The target is a bacterial addiction module antidote protein of the HigA family.

Target sequence: MQMFDPPHPGEILKEMYLKPLNISVTAFAENIGVRRATVSSLINKKSSITPMMAVRLGKALKTTPDLWLGLQMEYDLWQIKQETRNNKAIENINTLIA

Starting antibody Fv, numbered sequentially along each chain: VH: QVQLVQSGAEVKKPGSSVKVSCKASGGSISNSAVSWVRQAPGQGLEWMGWIIPIYDSTNYAQKFQGRVIITADESSNTAYMELNSLKSEDTAVYYCAKTRDVDSLDLLAILLQPMAIWGQGTMVTVSS VL: DIVLTQTPLSLPVSLGDQASISCRSSQSLYIYFFGSLLHWYLQKPGQSPKLLIYKGSNRASGVPDRFSGSGSGTDFTLKISRVEAEDLGVYFCSQNYMGKPPTFGAGTKLELK

Backbone model:
């Protein structure tokens, strides 16, 4: 099993960066050139990391954009797995490759 | 090789304070997390807090919030833990432990490392 | 706080035996790119803890290959393929997940029968 119940990337941003650096949501939003509500929505798990947001976060936090997109991808795939368990529409998809 | 050398054993009275030092050699404390962990006689390990010296960022366990102060002096490559209002229950061996040095200032690279290097421990005895 | 539950708390062995120690976490310790933030330490009598295994399965420098770690998410195992006298002591699992307070398991005492 490669992953299990991965955290939302907004939780990583809040807990591993904003809190330890003692940076407010308002100050961070101003630094990366977005509205406060955009950052607030992200750290409260209400929105997803877009490619542009990944670039902004990478610049501000000295990470790759790939980190943020990867965190989002694993979160999304896990959420879909929970939502589609026993979903007949998915179960009815035929495998077309041998 | 990175080593952590702690200050010597202390005997304290209830209500007093203790400050334990932890000097690193062979590596820097600046780009690492330095934790303090204690172990009462015959008991397990209990994390007290950490500092990331380059960011002057501290995090304390709730149990010790308000009684513990963790500091670092990068110029002397030394971390400190001060525990105030001592009680007999604070009798323990106090360890400092740090993550390996990383060349990156990325917080994930620092915070997601294990406590790899441990000091020898400092016995603090609190008795009337 | 993340609770780590170790079993057994005491493990009597003969030299040369295989030994297996379990650590179960109250929540997942997995982070993308970083793996599972579960580590194993050995504390010999009168000594400070020494890192054996980090991030579930990686041996620390100088640790013999008779030590192995496995598991993911919430369930982790430390195995010793052939116990030697120098392996006796107390084994702790520990986690440092996501800015939460690091915690330790209660320990497993590996001792001679």
């Amino acid at each position: 099993m490669q992953m299990f119940d991965p955290p939302h990337p907004g939780e990583i941003l809040k807990e591993m960066y904003l809190k330890p650096l003692n940076i407010s949501v308002t100050a961070f939003a101003e630094n990366i050139g977005v509205r406060r509500a955009t950052v607030s929505s992200l750290i409260n798990k209400k929105s997803s990391i877009t490619p542009m947001m990944a670039v902004r976060l990478g610049k501000a936090l000295k990470t790759t954009p790939d980190l943020w997109l990867g965190l989002q991808m694993e979160y999304d795939l896990w959420q879909i797995k929970q939502e589609t368990r026993n979903n007949k529409a998915i179960e009815n998809i035929n495998t077309l490759i041998a | 090789q990175v080593q952590l050398v702690q200050s010597g054993a202390e005997v304290k009275k209830p209500g007093s304070s203790v400050k334990v030092s932890c000097k690193a050699s062979g590596g820097s404390i600046s780009n690492s997390a330095v934790s303090w962990v204690r172990q009462a006689p015959g008991q397990g390990l209990e994390w007290m807090g950490w500092i990331i010296p380059i960011y002057d960022s501290t995090n304390y366990a709730q149990k010790f919030q308000g009684r513990v102060i963790i500091t670092a002096d990068e110029s002397s490559n030394t971390a400190y833990m001060e525990l105030n209002s001592l009680k007999s229950e604070d009798t323990a061996v106090y360890y400092c432990a740090k993550t390996r040095d990383v060349d990156s200032l990325d917080l994930l690279a620092i915070l997601l490392q294990p406590m790899a290097i441990w000091g020898q421990g400092t016995m603090v005895t609190v008795s009337s | 706080d993340i609770v780590l539950t170790q079993t057994p708390l005491s493990l009597p062995v003969s030299l040369g035996d295989q030994a297996s120690i379990s650590c179960r976490s109250s929540q997942s310790l997995y982070i993308y790119f970083f793996g599972s933030l579960l580590h194993w330490y050995l504390q010999k009598p009168g000594q400070s803890p020494k890192l054996l295994i980090y991030k579930g399965s990686n041996r620390a420098s100088g640790v013999p290959d008779r030590f192995s770690g496995s598991g993911s998410g919430t369930d982790f195992t430390l195995k010793i393929s052939r116990v030697e006298a120098e392996d006796l002591g107390v084994y702790f699992c520990s986690q440092n997940y996501m800015g939460k307070p690091p915690t330790f398991g209660a320990g497993t005492k590996l001792e001679l029968k």

All structures and effects on binding described here are computed predictions, not measurements.

## Mutant 1

Assuming the binder acquires heavy-chain p.Leu107Ala and light-chain p.Ser28Ala/p.Phe33Trp, the complex is predicted to be much less stable. In the starting design, which serves as the template, heavy-chain Leu107 lies against target Tyr17 and Leu21. Light-chain Ser28 hydrogen-bonds to the backbone of target Phe4, and light-chain Phe33 meets target Leu67. The mutant cannot be placed reliably on the target, and the loss cannot be assigned to one mutation. None is kept.

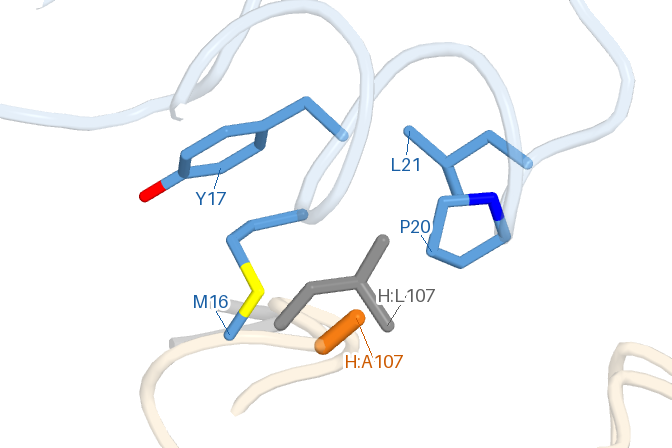
Heavy-chain p.Leu107Ala, with the old side chain in gray, the new in orange, and target Met16, Tyr17, Pro20 and Leu21 in blue. Each close-up shows one of several predicted models, with close polar atoms joined by dashes; the text counts only contacts that most of the models share.

## Mutant 2

The heavy-chain p.Ala33Leu/p.Leu107Ile/p.Leu111Gln mutant is predicted to bind more tightly than the template, and replaces it. Heavy-chain Ile107 retains target Tyr17 and Leu21 and adds Pro20. Heavy-chain Gln111 still rests against target Met16, but its amide also hydrogen-bonds to that residue's backbone. Heavy-chain position 33 has no consistent contact before or after. These additions apparently outweigh the loss of light-chain hydrogen bonds to target Phe4 and Glu74.

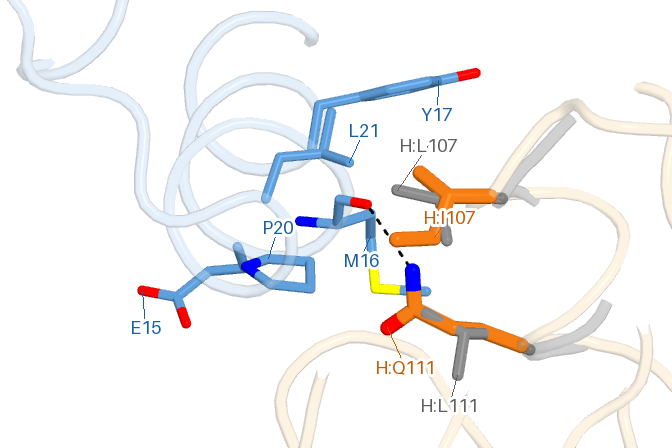
Heavy-chain p.Leu107Ile/p.Leu111Gln with target Met16, Tyr17, Pro20 and Leu21.

## Mutant 3

In silico, heavy-chain p.Gln111Leu should greatly lower affinity for the target. This reversion isolates one of the preceding mutations. Leucine preserves the contact with target Met16, but its side chain cannot form the hydrogen bond, which suggests that the polar interaction matters more than added hydrophobicity here. The template keeps glutamine.

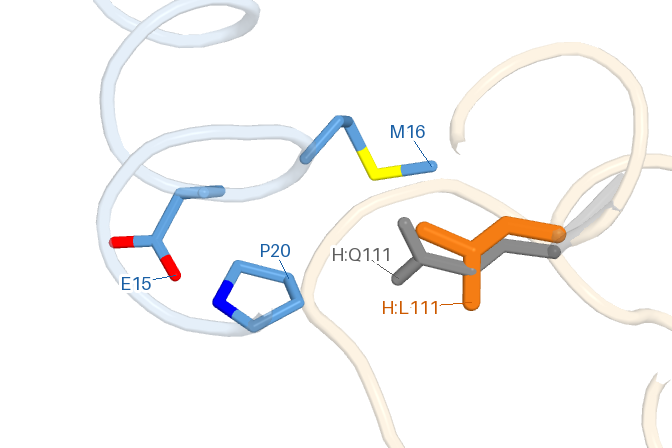
Heavy-chain p.Gln111Leu with target Glu15, Met16 and Pro20.

## Mutant 4

If the template carries heavy-chain p.Tyr55Ser, it is expected to bind less strongly. The tyrosine lies against target Leu21, whereas serine hydrogen-bonds to the backbone of target Pro20. Heavy-chain Asp106 also loses its packing against target Tyr17. The new bond seems a poor exchange for a ring covering a hydrophobic side chain, and tyrosine stays.

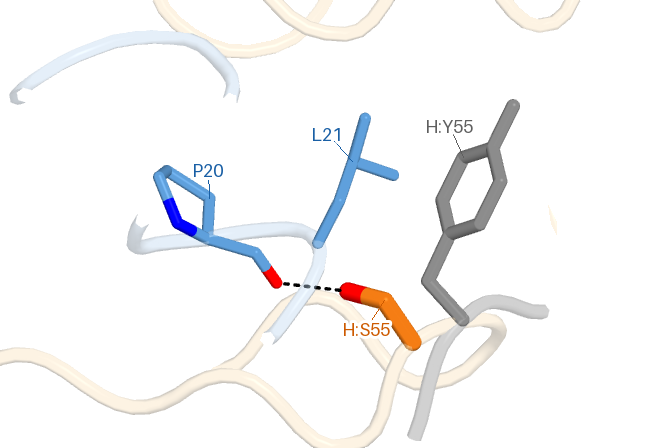
Heavy-chain p.Tyr55Ser beside target Pro20 and Leu21.

## Mutant 5

In the model, light-chain p.Ile31Tyr/p.Tyr32His renders the binder much less sticky toward the target. Light-chain Tyr31 engages target Leu71, which isoleucine only grazes. Light-chain His32 keeps target Glu74 but loses Gly70, and heavy-chain Asp106 no longer packs against target Tyr17. Either the extra bulk or the smaller, more polar ring could be responsible, and both mutations are dropped.

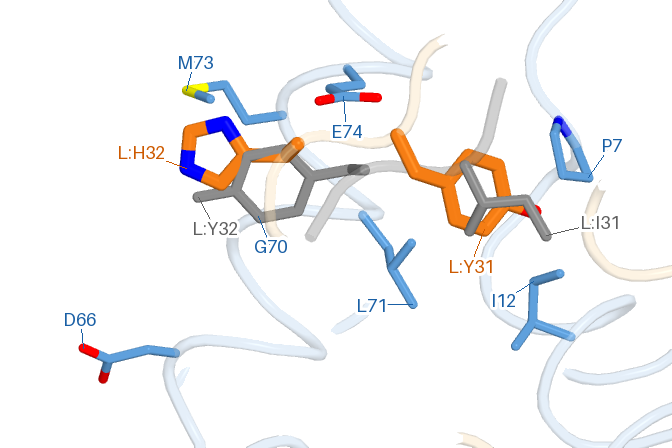
Light-chain p.Ile31Tyr/p.Tyr32His with target Gly70, Leu71 and Glu74.

## Mutant 6

With heavy-chain p.Tyr55Phe/p.Gln111Ser and light-chain p.Tyr32Phe, predicted binding goes down sharply. In the template, these positions contact target Leu21, Met16, and Gly70 with Glu74, respectively; the mutant yields no dependable arrangement for comparison. Serine may be too short to reproduce glutamine's hydrogen bond, in keeping with mutant 3, although the two missing tyrosine hydroxyls could also contribute. The template is unchanged.

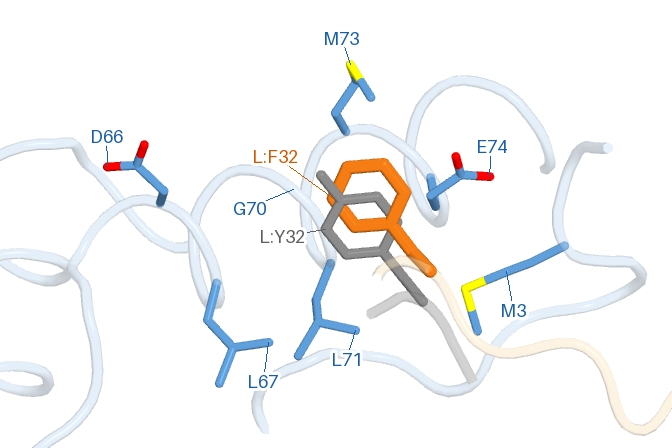
Light-chain p.Tyr32Phe with target Met3, Gly70, Leu71 and Glu74.

## Mutant 7

Assuming the binder acquires heavy-chain p.Ser104Thr, the modelled complex is more stable. Serine makes no lasting target contact, while threonine just reaches target Lys62, and light-chain Tyr32 gains contact with target Met3. These small changes do not clearly explain the gain; the β-branched side chain may help shape CDR-H3. This mutant becomes the template.

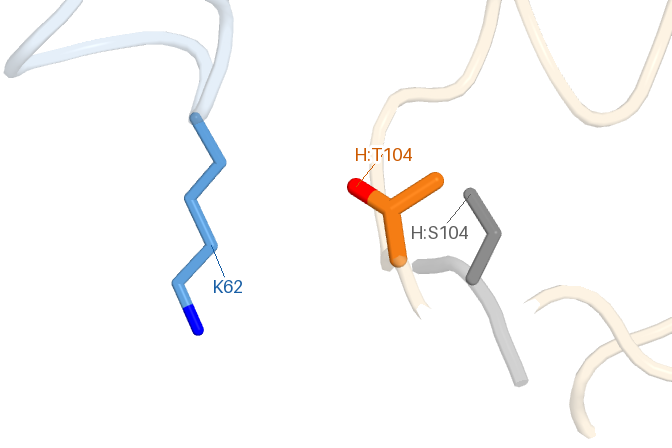
Heavy-chain p.Ser104Thr near target Lys62.

## Mutant 8

The light-chain p.Ser28Tyr/p.Phe34Leu mutant is predicted to bind less tightly than the template. Where serine only brushes target Phe4, tyrosine meets target Met3 and Phe4 and hydrogen-bonds to the Gln2 backbone. Light-chain position 34 remains marginal to target Leu67. However, light-chain Tyr30, Ile31 and Met98 lose target Gln2, Met3 and Pro7, respectively, so the local gain may come at the expense of surrounding contacts. Neither mutation is retained.

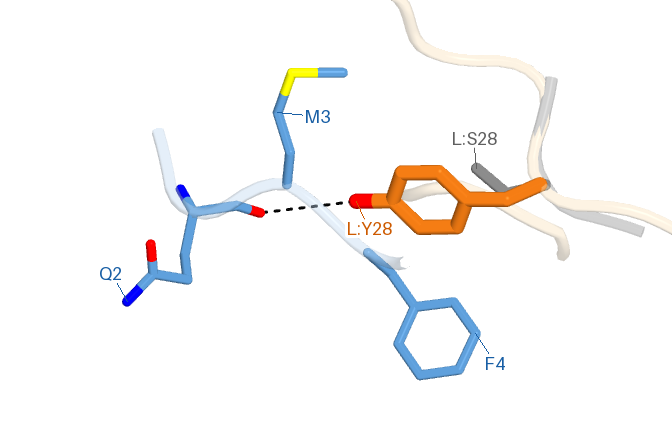
Light-chain p.Ser28Tyr with target Gln2, Met3 and Phe4, the old binder superimposed on the new pose.

## Mutant 9

In silico, light-chain p.Tyr32Pro should raise affinity for the target. Tyrosine contacts target Met3, Gly70 and Glu74, whereas proline settles against Pro6, Leu71 and Glu74 as the binder shifts. Light-chain Ser28 regains its bond to the target Phe4 backbone and heavy-chain Leu112 meets target Met16, although other contacts lapse, including that of light-chain Phe33 with target Leu67. Proline's compact, rigid ring plausibly favors a better-fitting CDR-L1 conformation. The mutation enters the template.

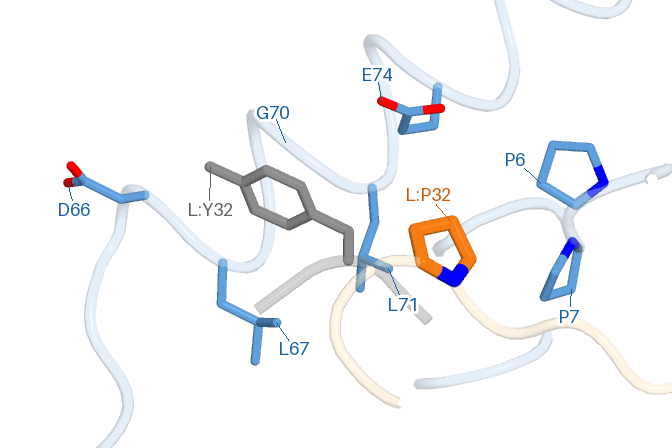
Light-chain p.Tyr32Pro with target Pro6, Gly70, Leu71 and Glu74.

## Mutant 10

If the template carries heavy-chain p.Leu108Tyr and light-chain p.Tyr97Val, it is expected to bind far less strongly. Heavy-chain Tyr108 contacts target Ile12, Met16 and Tyr17 just as leucine does, and light-chain Val97 forfeits only a faint contact with target Pro7. The contacts do not account for so large a loss. Tyrosine may fit the hydrophobic patch poorly, or valine may support CDR-L3 less well. Both are discarded.

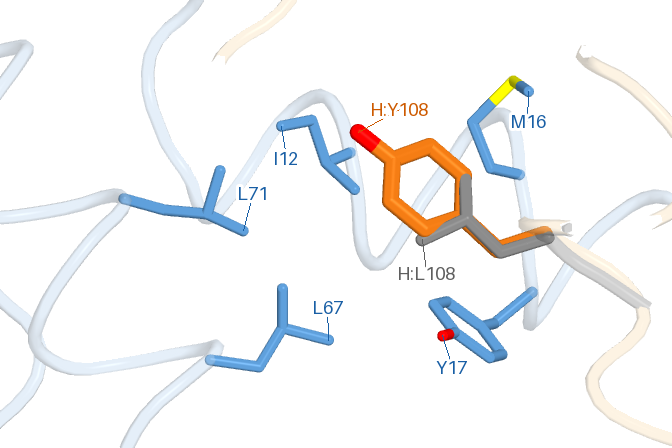
Heavy-chain p.Leu108Tyr with target Ile12, Met16 and Tyr17.

## Mutant 11

In the model, light-chain p.Ser28Gly/p.Tyr97Trp renders the binder less sticky toward the target. Glycine loses the hydrogen bond to the target Phe4 backbone, while tryptophan reaches target Met3. The binder moves, and heavy-chain Gln111 and Leu112 both stop packing against target Met16. New contacts at the target's N-terminus apparently fail to compensate, and the template stands.

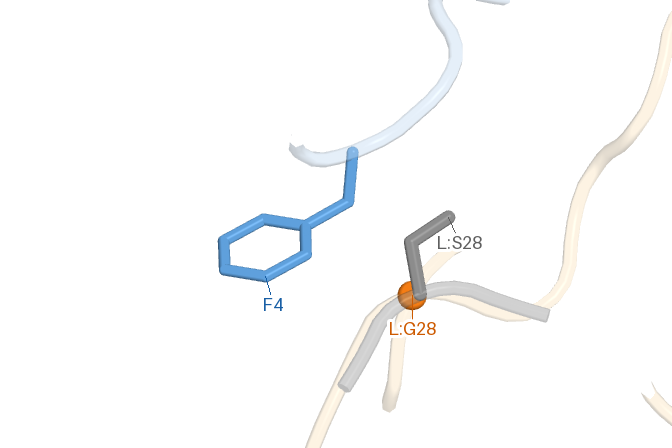
Light-chain p.Ser28Gly beside target Phe4, the old binder superimposed on the new pose.

## Mutant 12

With heavy-chain p.Tyr55His and light-chain p.Gly99Ser, predicted binding stays about the same. Histidine maintains the contact with target Leu21, consistent with a ring being useful there. Serine touches and hydrogen-bonds to target Glu15, which glycine scarcely reaches, but neighboring light-chain Met98 loses that same residue. The mutations may be individually neutral or may cancel; neither is carried forward.

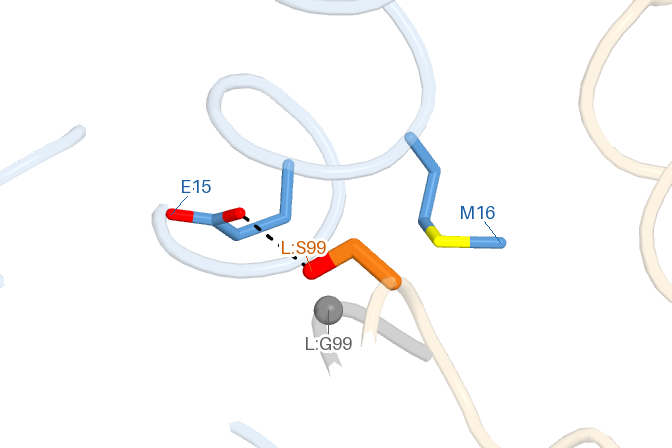
Light-chain p.Gly99Ser with target Glu15 and Met16.

## Mutant 13

Assuming the binder acquires heavy-chain p.Ser57Thr and light-chain p.Gly99Pro, the complex is predicted to be far less stable. In the template, heavy-chain Ser57 hydrogen-bonds to the target Pro20 backbone, and light-chain Gly99 skims target Glu15 and Met16. No trustworthy binding geometry emerges for the mutant. Proline could forbid a conformation that glycine allows, or threonine's methyl group could crowd the bond. The template is retained.

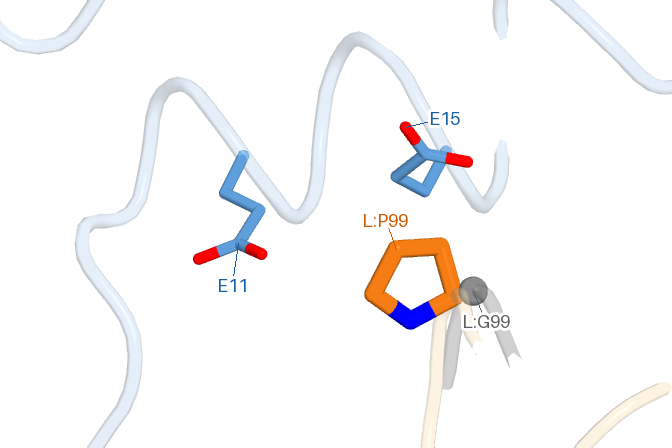
Light-chain p.Gly99Pro with target Glu11 and Glu15, the mutant superimposed on the template's pose.

## Mutant 14

The light-chain p.Tyr30Arg mutant is predicted to bind about as tightly as the template. Arginine keeps target Phe4 but loses Pro6, while light-chain Pro32 and Phe33 gain target Phe4 and Glu74, respectively. The position seems to accept a positive charge without benefiting from it, and tyrosine remains.

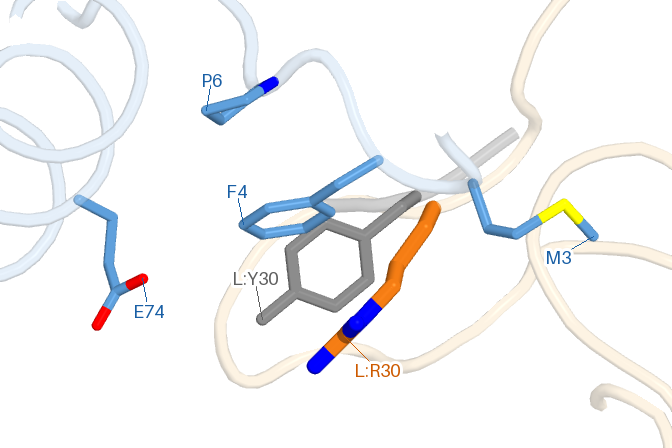
Light-chain p.Tyr30Arg with target Met3, Phe4, Pro6 and Glu74.

## Mutant 15

In silico, heavy-chain p.Ser57Met with light-chain p.Phe34Ser/p.Met98Arg should greatly lower affinity. Light-chain Met98 in the template spans target Pro7, Glu11, Ile12, Glu15 and Met16. Despite the two glutamates, the nonpolar part of this site may suit a charged group poorly. The other mutations remove the hydroxyl beside target Pro20 and a ring near target Leu67. The mutant's placement is too uncertain to distinguish these explanations, and it is set aside.

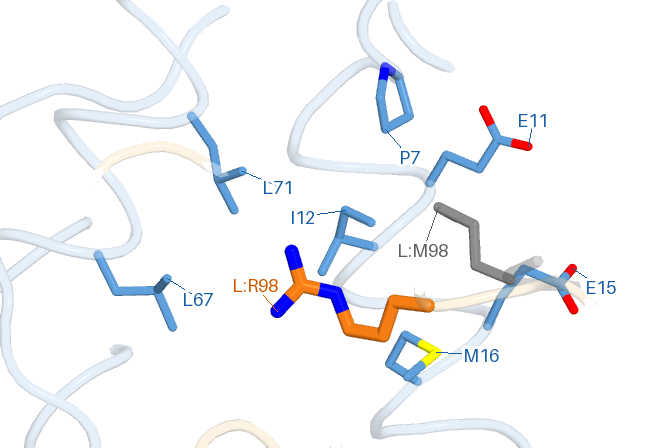
Light-chain p.Met98Arg with target Pro7, Glu11, Ile12, Glu15 and Met16.

## Mutant 16

If the template carries heavy-chain p.Leu108Ile and light-chain p.Pro32Ala/p.Met98Leu, it is expected to bind much less strongly. Heavy-chain Ile108 loses target Ile12, light-chain Ala32 loses target Pro6 and Leu71, and light-chain Leu98 loses target Pro7 and Glu15. All three replacements remain nonpolar, which suggests that shape and reach matter as well as hydrophobicity. Their separate costs are unknown, and none is adopted.

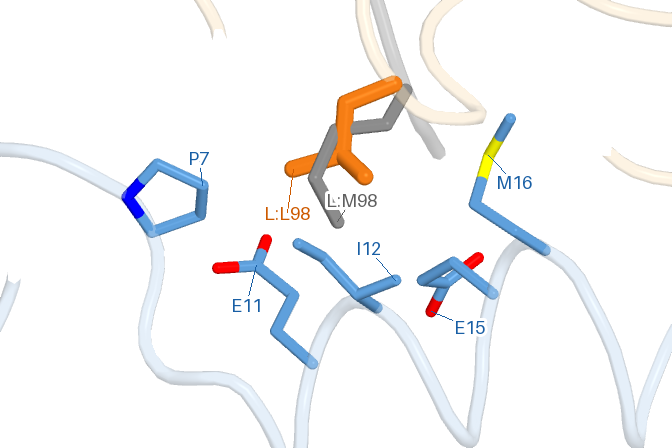
Light-chain p.Met98Leu with target Pro7, Ile12, Glu15 and Met16.

## Mutant 17

In the model, light-chain p.Tyr30Ser leaves the binder about as sticky toward the target as before. Tyrosine's packing against target Phe4 and Pro6 gives way to glancing contacts with Met3, Phe4 and Pro7. Together with mutant 14, this implies that the ring contributes little, despite lying in the interface. The template does not change.

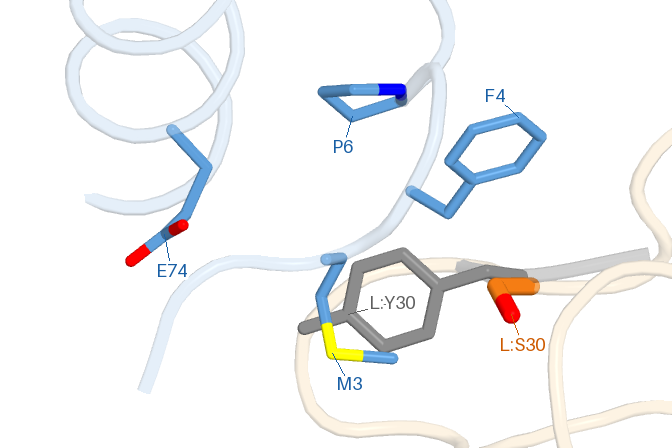
Light-chain p.Tyr30Ser with target Met3, Phe4 and Pro6.

## Mutant 18

With heavy-chain p.Tyr55Phe and light-chain p.Pro32Thr, predicted binding goes up. Phenylalanine covers target Leu21 without needing a hydroxyl, and threonine keeps target Glu74 while trading Pro6 and Leu71 for Met3. The binder repositions, bringing heavy-chain Leu105 and Asp106 against target Lys62 and Thr63, and light-chain Tyr30 against target Met1. This broader reach may offset reduced packing on target Met16 and the lost bond to the Phe4 backbone. Neither mutation can be credited alone, and both are kept.

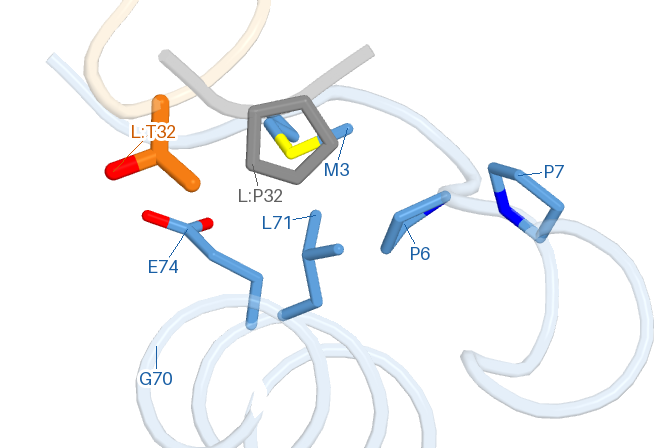
Light-chain p.Pro32Thr with target Met3, Pro6, Leu71 and Glu74.

## The resulting design

Mutant 18 is the best design overall and is predicted to bind far better than the starting Fv, with a confidently modelled interface. It differs from the start by heavy-chain p.Ala33Leu/p.Tyr55Phe/p.Ser104Thr/p.Leu107Ile/p.Leu111Gln and light-chain p.Tyr32Thr.

Final sequence: VH: QVQLVQSGAEVKKPGSSVKVSCKASGGSISNSLVSWVRQAPGQGLEWMGWIIPIFDSTNYAQKFQGRVIITADESSNTAYMELNSLKSEDTAVYYCAKTRDVDTLDILAIQLQPMAIWGQGTMVTVSS VL: DIVLTQTPLSLPVSLGDQASISCRSSQSLYITFFGSLLHWYLQKPGQSPKLLIYKGSNRASGVPDRFSGSGSGTDFTLKISRVEAEDLGVYFCSQNYMGKPPTFGAGTKLELK

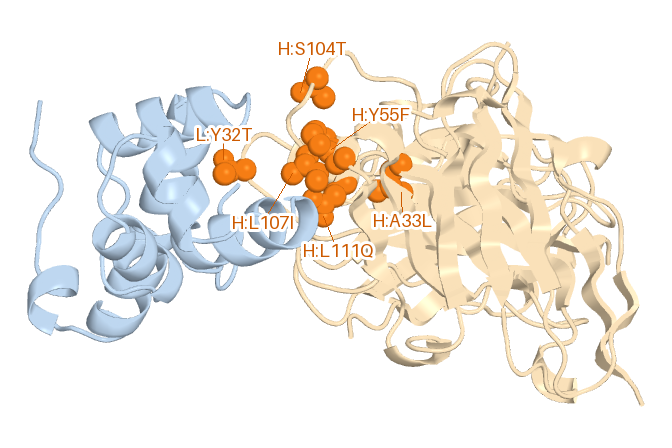
The whole final complex, with the target in pale blue, the binder in pale orange and side chains that differ from the start as orange spheres.

The predictions favor a binder that covers the hydrophobic surface formed by target Ile12, Met16, Tyr17, Pro20 and Leu21. Heavy-chain Ile107 and Leu108, a ring at heavy-chain position 55, and the flexible light-chain Met98 provide this cover. Polar heavy-chain residues complement it: Ser57 bonds to the target Pro20 backbone, Asp106 to target Tyr17, and Gln111 to the target Met16 backbone. Of these three, only glutamine is tested alone, and it is strongly preferred to leucine.

The predictions also favor threonine at heavy-chain position 104 and a compact residue at light-chain position 32, facing target Glu74: proline, or threonine when paired with heavy-chain Phe55. Light-chain position 30 is permissive, accepting arginine or serine.

The clearest changes to avoid are leucine at heavy-chain position 111 and serine at heavy-chain position 55. Replacing heavy-chain Ser57 or Leu108, replacing light-chain Ser28 or Met98, or placing proline at light-chain position 99 also appears unfavorable, although that evidence comes only from combined mutations. An added contact is no guarantee of higher predicted affinity, and has to be weighed against those it displaces.